# Nanobody replacements at the interface with ribonuclease VapC

The target is ribonuclease VapC from Pseudonocardiaceae.

Target sequence: MIYFDTSALVKLVRTEAETPDLRAWIEDRSGRRAVSSSLARVELIRAVRVEGDEAIRVATRVLVEIDQLPMTMDLLDAAGALPLLLKSLDAIHLASALRLRGDLDAFVAYDKKLLVAADEMGLPTASPGTSG

Starting nanobody, numbered sequentially along the chain: QVQLQESGGGLVQPGGSLRLSCAASGFTFDDYAMSWVRQAPGEGREWVSRIGPILGRTYYADSVKGRFTIARDNVKNTLYLLMDSLKSDDTAVYYCARGKENDLDEDDFDYWGQGTQVTVSS

Computed backbone of the complex, before any changes:
């Protein structure tokens, strides 16, 4: 499975510097399940809605193509208890990805603090296109 | 002009394998969900599998789960169906089909290929 933070999903809706490398990275891993938090339903739409109706349609298609983990009370409590300095929304993504730890091939994000925290918790981090 | 051209069909024994290909042209392949649909002699068309355009999420009919694998190559504009553990019930004409733009309905297609015959016979 590949977990996508919303920072990665945005690059699939609008073209940014990393988008070509991210798309190639995904293509090389064809057939892997794409997963995120149900939080992405809010974050992705709000992040791209200023781009207009076409971006919203693309974002909706992205959301259809991912499995979305529910934000249960258990998960939210785990996110709140993380021993790391993270923004609340980033902590929810990290806690969600940690529930998949044994089956996770990659944790894809572009926020530096989130990537560091994910790496410290032992997740296989990736941010295609950032080293170029 | 949208074109979809299937190939790779043939005669195979039960338990055998085949790989179907569908060459796509005349449209931006990366923007569309793609499906395989089959039609057995004297029957209606049966949806087999779909693959999404953005993250490549795959969907399978219950009758083929675990035996068939859909894949796409967005560089070569080609759709694939790897068929393993073939049964006589898999005998059909297999069609490549394009989903309608911005349509989330898995059974709504706007273009079809000519089909390729798969025959599973002892």
């Amino acid at each position: 499975m590949i977990y996508f933070d919303t920072s990665a999903l945005v690059k699939l809706v609008r073209t940014e510097a990393e988008t070509p490398d991210l798309r190639a990275w995904i293509e090389d891993r064809s057939g892997r399940r794409a997963v995120s938090s149900s939080l992405a339903r809010v974050e992705l739409i709000r992040a791209v809605r200023v781009e207009g109706d076409e971006a919203i349609r693309v974002a909706t298609r992205v959301l259809v193509e991912i499995d979305q983990l529910p934000m249960t009370m258990d998960l939210l409590d785990a996110a709140g208890a993380l021993p790391l300095l993270l923004k609340s929304l980033d902590a929810i993504h990290l806690a969600s990805a940690l529930r998949l730890r044994g089956d996770l091939d990659a944790f894809v994000a572009y926020d530096k603090k989130l990537l560091v925290a994910a790496d410290e918790m032992g997740l296989p981090t990736a941010s295609p296109g950032t080293s170029g | 002009q949208v074109q979809l051209q299937e190939s790779g069909g043939g005669l195979v024994q039960p338990g055998g394998s085949l790989r179907l290909s569908c060459a796509a042209s005349g449209f931006t392949f990366d923007d569309y969900a793609m499906s395989w649909v089959r039609q057995a002699p004297g029957e209606g068309r049966e949806w087999v599998s779909r693959i999404g355009p953005i993250l490549g999420r795959t969907y399978y009919a219950d009758s083929v789960k675990g035996r068939f694998t859909i894949a796409r190559d967005n560089v070569k504009n080609t759709l694939y169906l790897l068929m393993d553990s073939l049964k006589s019930d898999d005998t059909a004409v297999y069609y490549c089909a394009r989903g309608k733009e911005n349509d989330l309905d898995e059974d709504d297609f706007d273009y079809w290929g000519q089909g390729t015959q798969v025959t599973v016979s002892s």

Every structure and every effect on binding reported here comes from computation rather than experiment.

## Mutant 1: I54->K and N102->Y

In the starting binder, I54 of CDR2 rests against target L12, R61, V62 and E65, while N102 of CDR3 touches target R57. With lysine and tyrosine in their places, the mutant ranks far worse and is dropped. It yields no reliable pose. A charge beside the target's L12, V62 and positive R61 may be costly, but the two replacements are not tested separately.

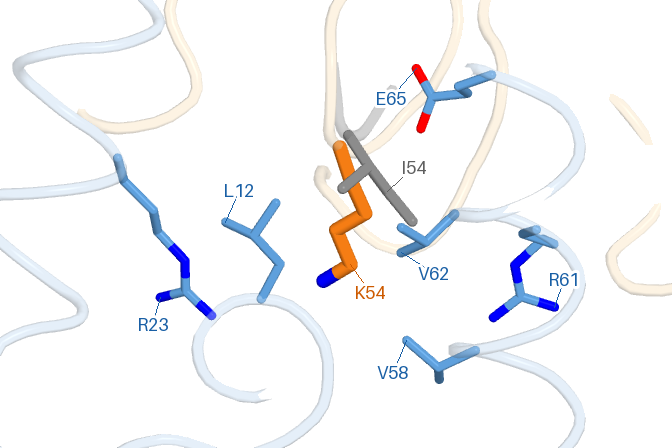
I54->K, with the old side chain in gray, the new one in orange, and target residues including L12, R61, V62 and E65 in blue. Throughout, dashed lines are the polar contacts of just the one model drawn; the text follows the consensus of the predictions, so the two can differ.

## Mutant 2: A33->Q and L55->F

Binder A33, in CDR1, has no steady contact, whereas L55, in CDR2, lies against target F4, L12, I26, A34 and E65. The pair of replacements is predicted to improve binding, and this mutant becomes the current lead. F55 keeps the leucine's contacts and adds target L9, V62 and I66, while Q33 only grazes target R61. The larger ring probably fills this mostly hydrophobic pocket more completely, although Q33 may share the credit.

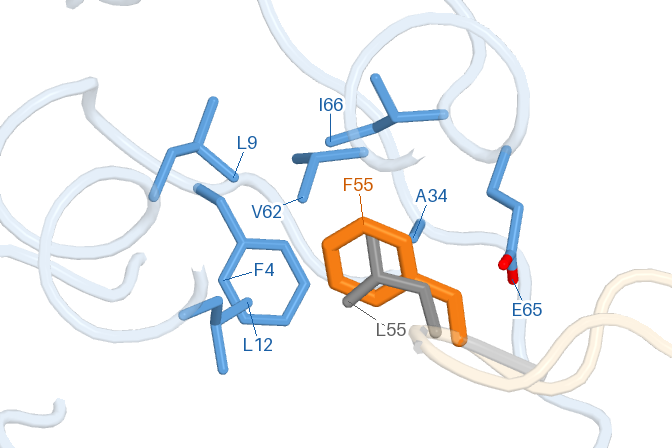
L55->F among target F4, L9, L12, A34, V62 and I66.

## Mutant 3: F55->V and R57->I

These replacements affect the binder's pocket phenylalanine and its R57, which touches target E65 and forms a salt bridge with target D67. Predicted affinity is about unchanged, and the current lead stays. V55 reaches only target F4, L12 and E65, and I57 meets target A34. The pose shifts, letting binder D30 and D31 form salt bridges with target R57, which may offset the lost packing.

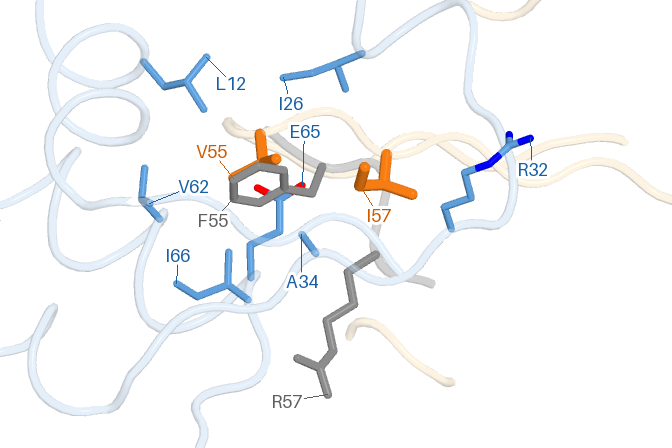
F55->V and R57->I near target L12, I26, A34 and E65.

## Mutant 4: I54->L and F55->L

Leucine replaces both binder I54, which contacts target R61, V62 and E65, and its neighbor F55 in the pocket. The mutant underperforms badly in silico and is discarded. No dependable complex is modelled, so contacts cannot explain the loss. Since both positions remain hydrophobic, side-chain shape probably matters at one or both.

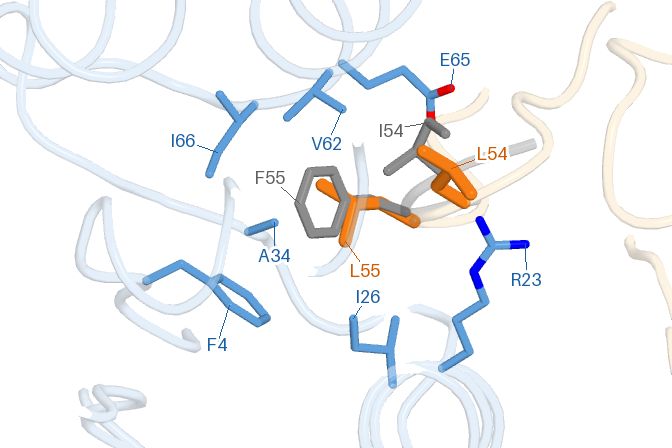
I54->L and F55->L, overlaid on the earlier design's pose, with target F4, I26, V62 and E65.

## Mutant 5: G52->T and R57->S

In CDR2, G52 only brushes target E65, and binder R57 pairs with target D67. Predicted affinity rises with threonine and serine at these positions, and both are carried forward. T52 lies against target E65 and hydrogen-bonds to it, while S57 bonds to the backbone of target R32. Binder D31 also gains a salt bridge with target R61, and the binder's G56 backbone switches its hydrogen bond from target E65 to target S30. Together, these polar contacts appear to outweigh the lost bridge to D67.

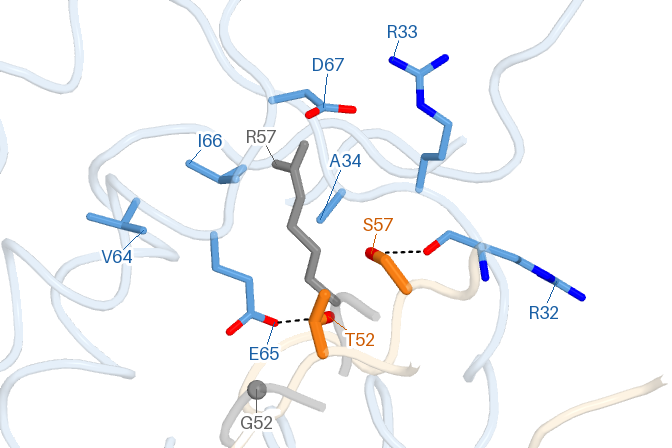
G52->T and R57->S beside target R32, E65 and D67.

## Mutant 6: F55->A and L104->Y

Binder F55 occupies the pocket, and L104 of CDR3 leans on target V64 and E65. Replacing them with alanine and tyrosine is predicted to impair binding severely, so neither is kept. The mutant cannot be placed with confidence. Alanine would leave the pocket largely empty, and the bulkier tyrosine may add a penalty of its own.

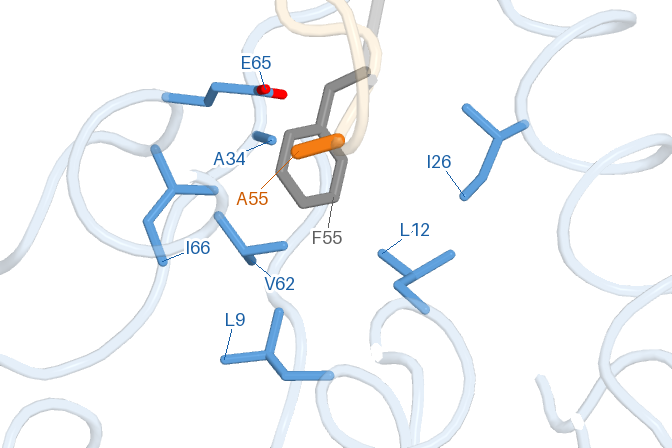
F55->A with target L9, L12, I26, V62 and I66.

## Mutant 7: I54->E, N102->Q and L104->H

All three binder residues touch one helical stretch of the target: I54 at R61, V62 and E65, N102 at R61, and L104 at V64 and E65. The mutant ranks far below the current lead and is set aside. No trustworthy pose emerges. Two hydrophobic side chains become polar, and the new glutamate might repel target E65, but the cause is unresolved.

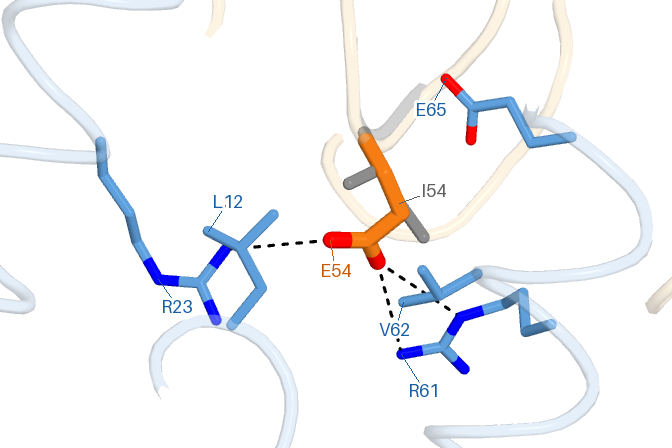
I54->E near target L12, R61, V62 and E65.

## Mutant 8: P53->A, F55->L and T58->I

Within CDR2, P53 contacts target E65, F55 fills the pocket, and T58 hydrogen-bonds to the backbone of target G31. Predicted affinity falls sharply with the three replacements, leaving the current lead in place. A53 makes a backbone hydrogen bond to target E65, but L55 loses target L9, L12, I26 and V62, and I58 touches G31 without bonding to it. The salt bridge between binder D31 and target R61 also disappears. Several losses probably add up.

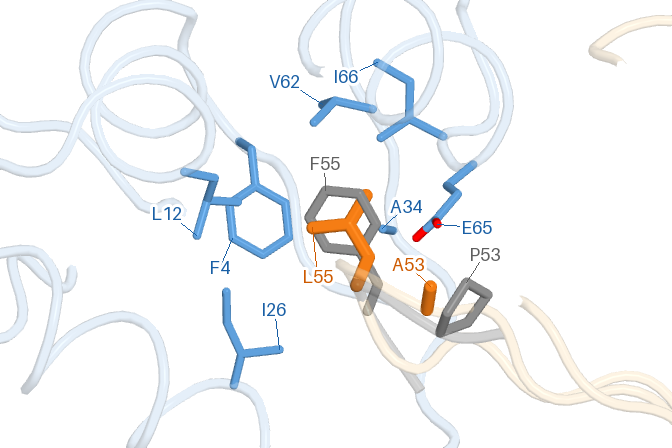
P53->A and F55->L with target F4, A34, E65 and I66.

## Mutant 9: G56->S, S57->W and Y59->S

The backbone of binder G56 hydrogen-bonds to target S30 and G31, binder S57 bonds to the backbone of target R32, and binder Y59 skims target D67. The combination is predicted to be very harmful and is not retained. S56 keeps the bond to G31 but merely touches S30, W57 lies against target R33, and S59 has no stable partner. Binder D31 also comes close to target E54. Lost hydrogen bonds and repulsion between these two acids could both contribute.

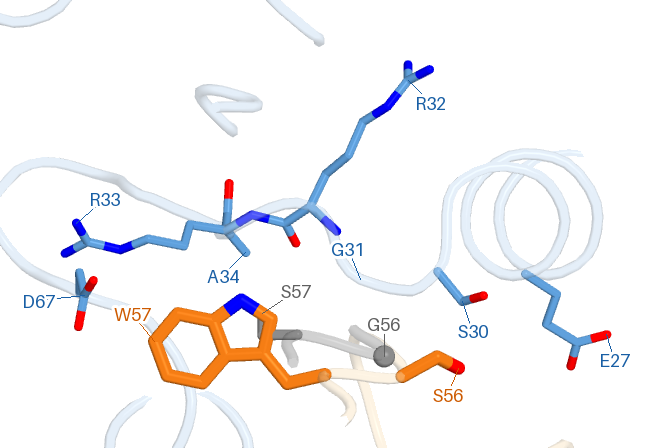
G56->S and S57->W beside target S30, G31, R32 and R33.

## Mutant 10: T52->N and F55->I

Asparagine replaces binder T52, a hydrogen-bond partner of target E65, and isoleucine replaces the ring in the pocket. The current lead outperforms this mutant in silico by a wide margin and is kept. The binding pose is uncertain. Asparagine may meet E65 less well than threonine, or the branched isoleucine may fit the pocket poorly.

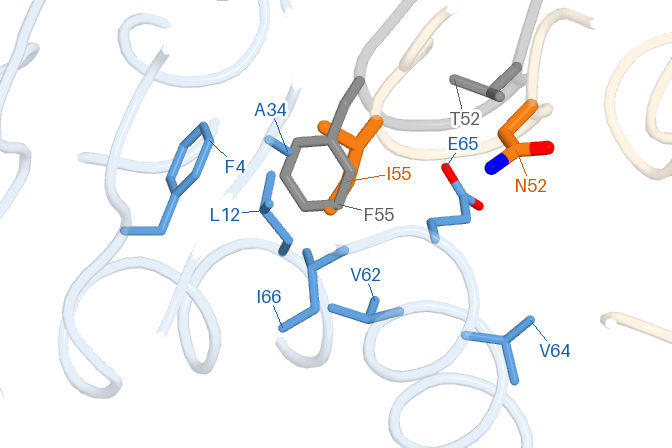
T52->N and F55->I near target F4, L12, V62 and E65.

## Mutant 11: D31->I, G99->I and D103->S

Binder D31, in CDR1, forms a salt bridge with target R61, while G99 and D103 of CDR3 make no lasting contact. This mutant ranks better and becomes the current lead. I31 lies against target V58 and R61, whereas I99 and S103 still lack steady partners. Binder P53 gains contact with target R61, and binder N102 with target V64, although CDR2 residues G56 and S57 lose their hydrogen bonds to target S30, G31 and R32. Hydrophobic packing on the helix may be worth more than the salt bridge, but indirect effects from CDR3 cannot be excluded.

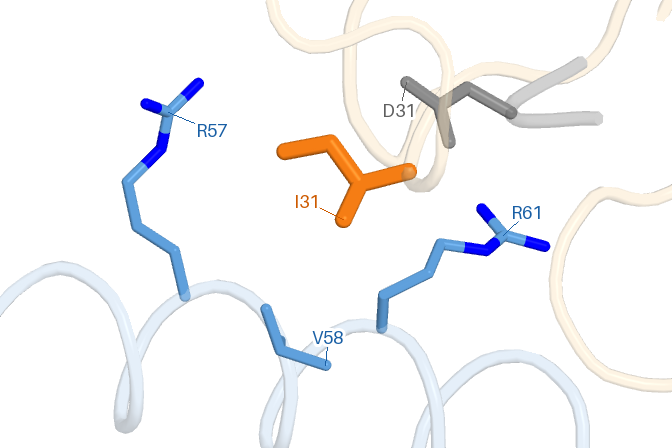
D31->I with target R57, V58 and R61.

## Mutant 12: T28->N and D30->S

In CDR1, T28 makes only glancing contact with target E54 and R57, and D30 has no steady partner. The two replacements are predicted to be helpful, and both join the current lead. N28 hydrogen-bonds to target E54, while binder S30 remains without a stable contact. The new bond is a plausible reason, and removing a negative charge from a loop near E54 may also help.

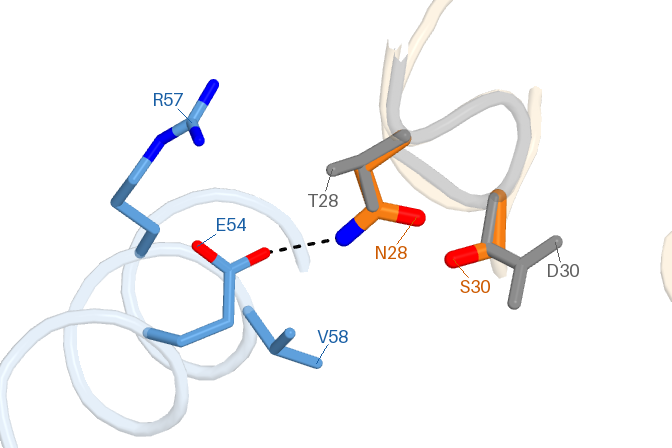
T28->N and D30->S near target E54, R57 and V58.

## Mutant 13: F55->I and S57->K

In the current lead, F55 contacts target F4, L12, I26, A34, V62, E65 and I66, and S57 just reaches target S30. With isoleucine and lysine, predicted affinity falls steeply, and the mutant is dropped. I55 keeps the backbone bond to target E65, but its packing shrinks to target A34 and I66, and K57 gains nothing. Binder I31 and N102 also lose their contacts with target R61. An underfilled pocket may loosen the neighboring loops.

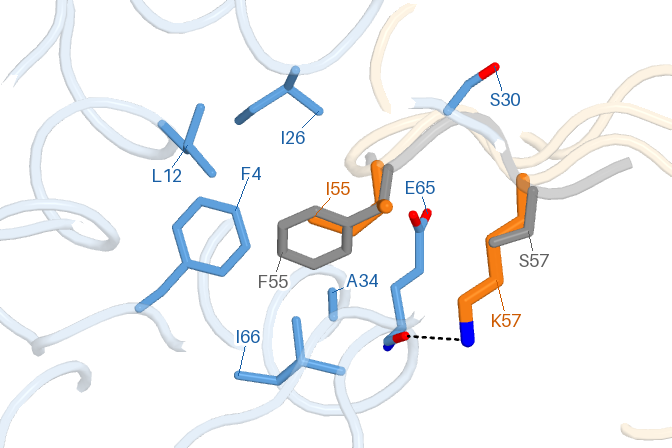
F55->I and S57->K with target F4, S30, A34 and I66.

## Mutant 14: Q33->A and F55->L

These replacements restore two starting residues, removing binder Q33, which now rests on target R61, and the pocket phenylalanine. The mutant ranks worse, so the current lead stands. A33 scarcely reaches R61, L55 contacts only target A34 and E65, and binder N102 loses its hydrogen bond to R61. The result agrees with mutant 2, though again the two positions change together.

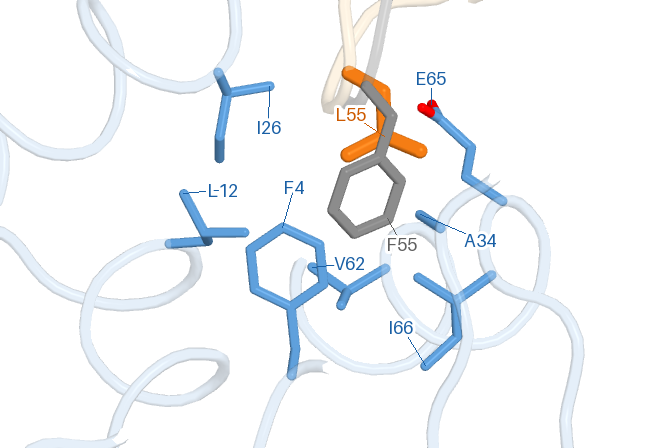
F55->L among target F4, L12, I26, A34 and E65.

## Mutant 15: I31->H, F55->Y and N102->H

Binder I31 covers target R57, V58 and R61, F55 sits in the pocket, and N102 bonds to target R61 and touches target V64. Replacing all three is predicted to impair binding greatly, and none of the changes is kept. There is no credible pose to inspect. Burying a tyrosine hydroxyl among nonpolar residues could be unfavorable, but either histidine might also be responsible.

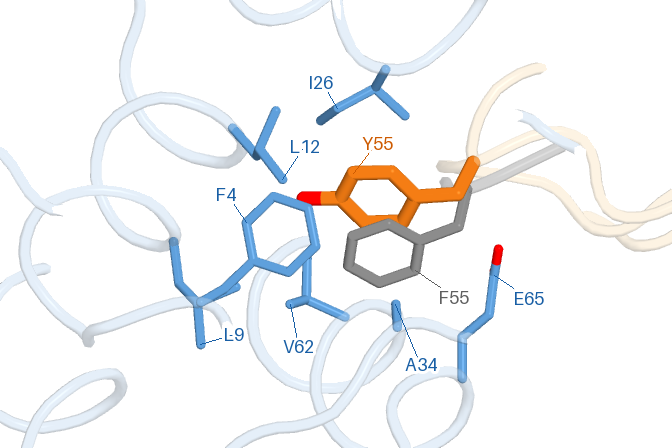
F55->Y, overlaid on the earlier design's pose, with target F4, L9, L12, I26 and V62.

## Mutant 16: Q33->A, F55->L and I99->G

Three binder positions revert to their starting residues: Q33 on target R61, F55 in the pocket, and I99, which has no steady contact. The mutant underperforms in silico and is not adopted. L55 touches only target E65, and A33 hardly meets target R61. Binder Y32 gains a hydrogen bond to target R57, while binder N102 loses its bond to R61. The outcome resembles that of mutant 14, suggesting that I99 contributes little, at least in this background.

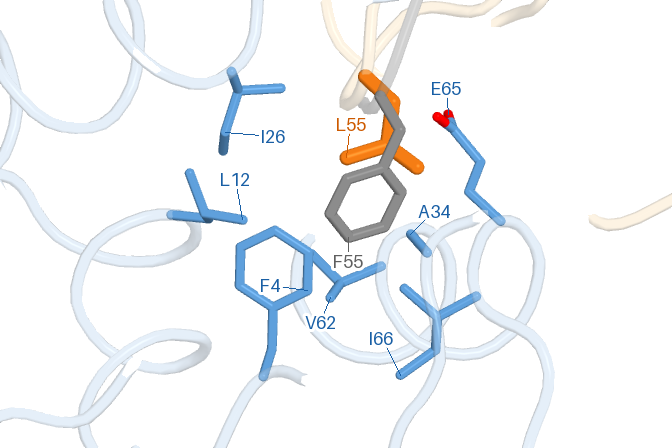
F55->L with target F4, A34, V62, E65 and I66.

## Mutant 17: Y32->E, Q33->E and F55->I

Binder Y32 lightly touches target R57, Q33 lies on target R61, and F55 fills the pocket. The three replacements are predicted to be strongly harmful, and the current lead is unchanged. E32 forms a salt bridge with target R61, but binder E33, I31 and N102 all lose contact with that arginine. I55 reaches only target A34, E65 and I66. One new charge pair apparently cannot make up for these losses.

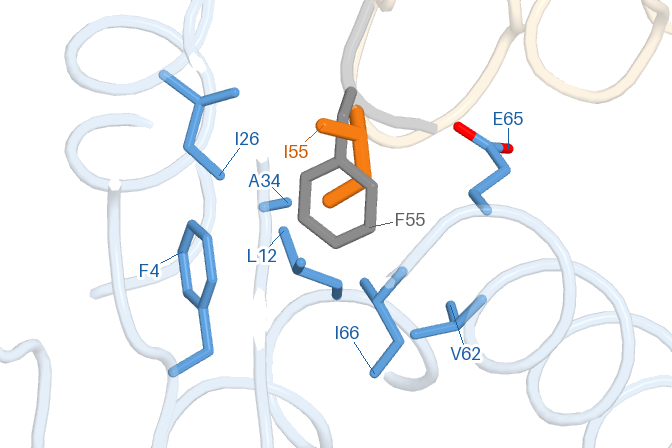
F55->I among target F4, L12, A34, E65 and I66.

## Mutant 18: F55->Q and N102->D

Glutamine replaces the binder's pocket phenylalanine, and aspartate replaces its N102, a partner of target R61 and V64. The mutant ranks far worse and is discarded. Its placement on the target is unreliable. A polar amide probably suits the hydrophobic pocket poorly, although the effect of the aspartate is not isolated.

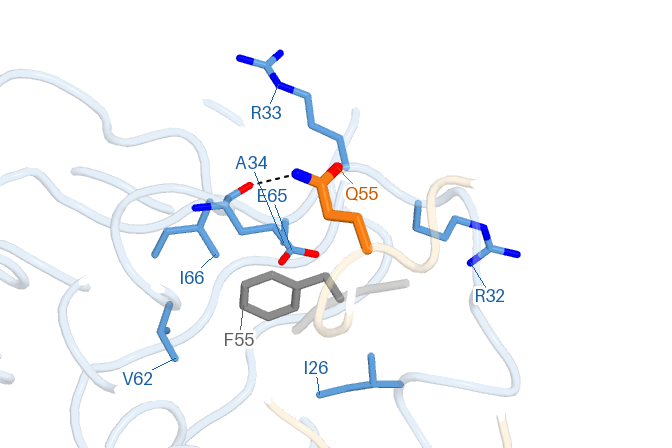
F55->Q near target I26, A34, V62, E65 and I66.

## The resulting design

The best design overall is mutant 12, which ranks far better than the starting nanobody and has a confidently predicted interface. It carries T28->N, D30->S, D31->I, A33->Q, G52->T, L55->F, R57->S, G99->I and D103->S.

Final sequence: QVQLQESGGGLVQPGGSLRLSCAASGFNFSIYQMSWVRQAPGEGREWVSRITPIFGSTYYADSVKGRFTIARDNVKNTLYLLMDSLKSDDTAVYYCARIKENSLDEDDFDYWGQGTQVTVSS

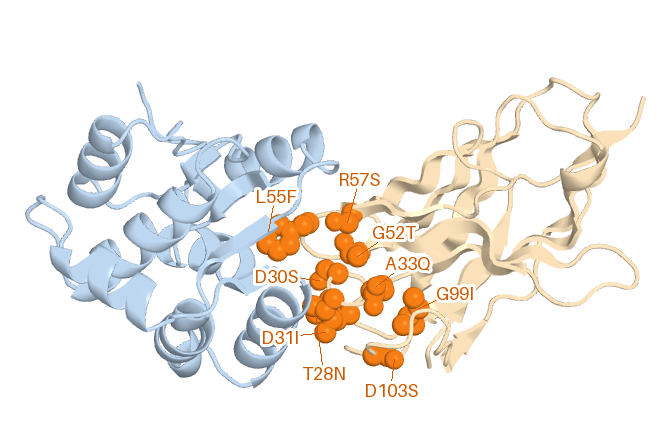
The whole final complex, with the target in pale blue, the binder in pale orange, and side chains that differ from the start as orange spheres.

## What the predictions favor

The predictions favor a CDR2 that places phenylalanine at binder position 55, in the pocket lined by target F4, L12, I26, A34, V62 and I66, with isoleucine beside it at position 54. Target E65 is the polar anchor, accepting hydrogen bonds from the backbone of both residues and from a threonine at binder position 52. Serine suffices at binder position 57, and the salt bridge to target D67 appears dispensable.

Along the target helix, the favored design has a hydrogen-bond donor at binder position 28 for target E54 and a hydrophobic side chain at position 31 for target V58 and the flanking arginines. Binder Q33, P53 and N102 gather around target R61, and binder E101 pairs with target R57. These preferences are inferred from replacements made in groups.

The predictions disfavor combinations that put a charge at binder position 54, or a polar or smaller side chain at position 55. Only valine breaks even at 55, together with R57->I and a shifted pose. Combinations that enlarge binder positions 56 and 57, or replace N102 or L104, also fare poorly in silico.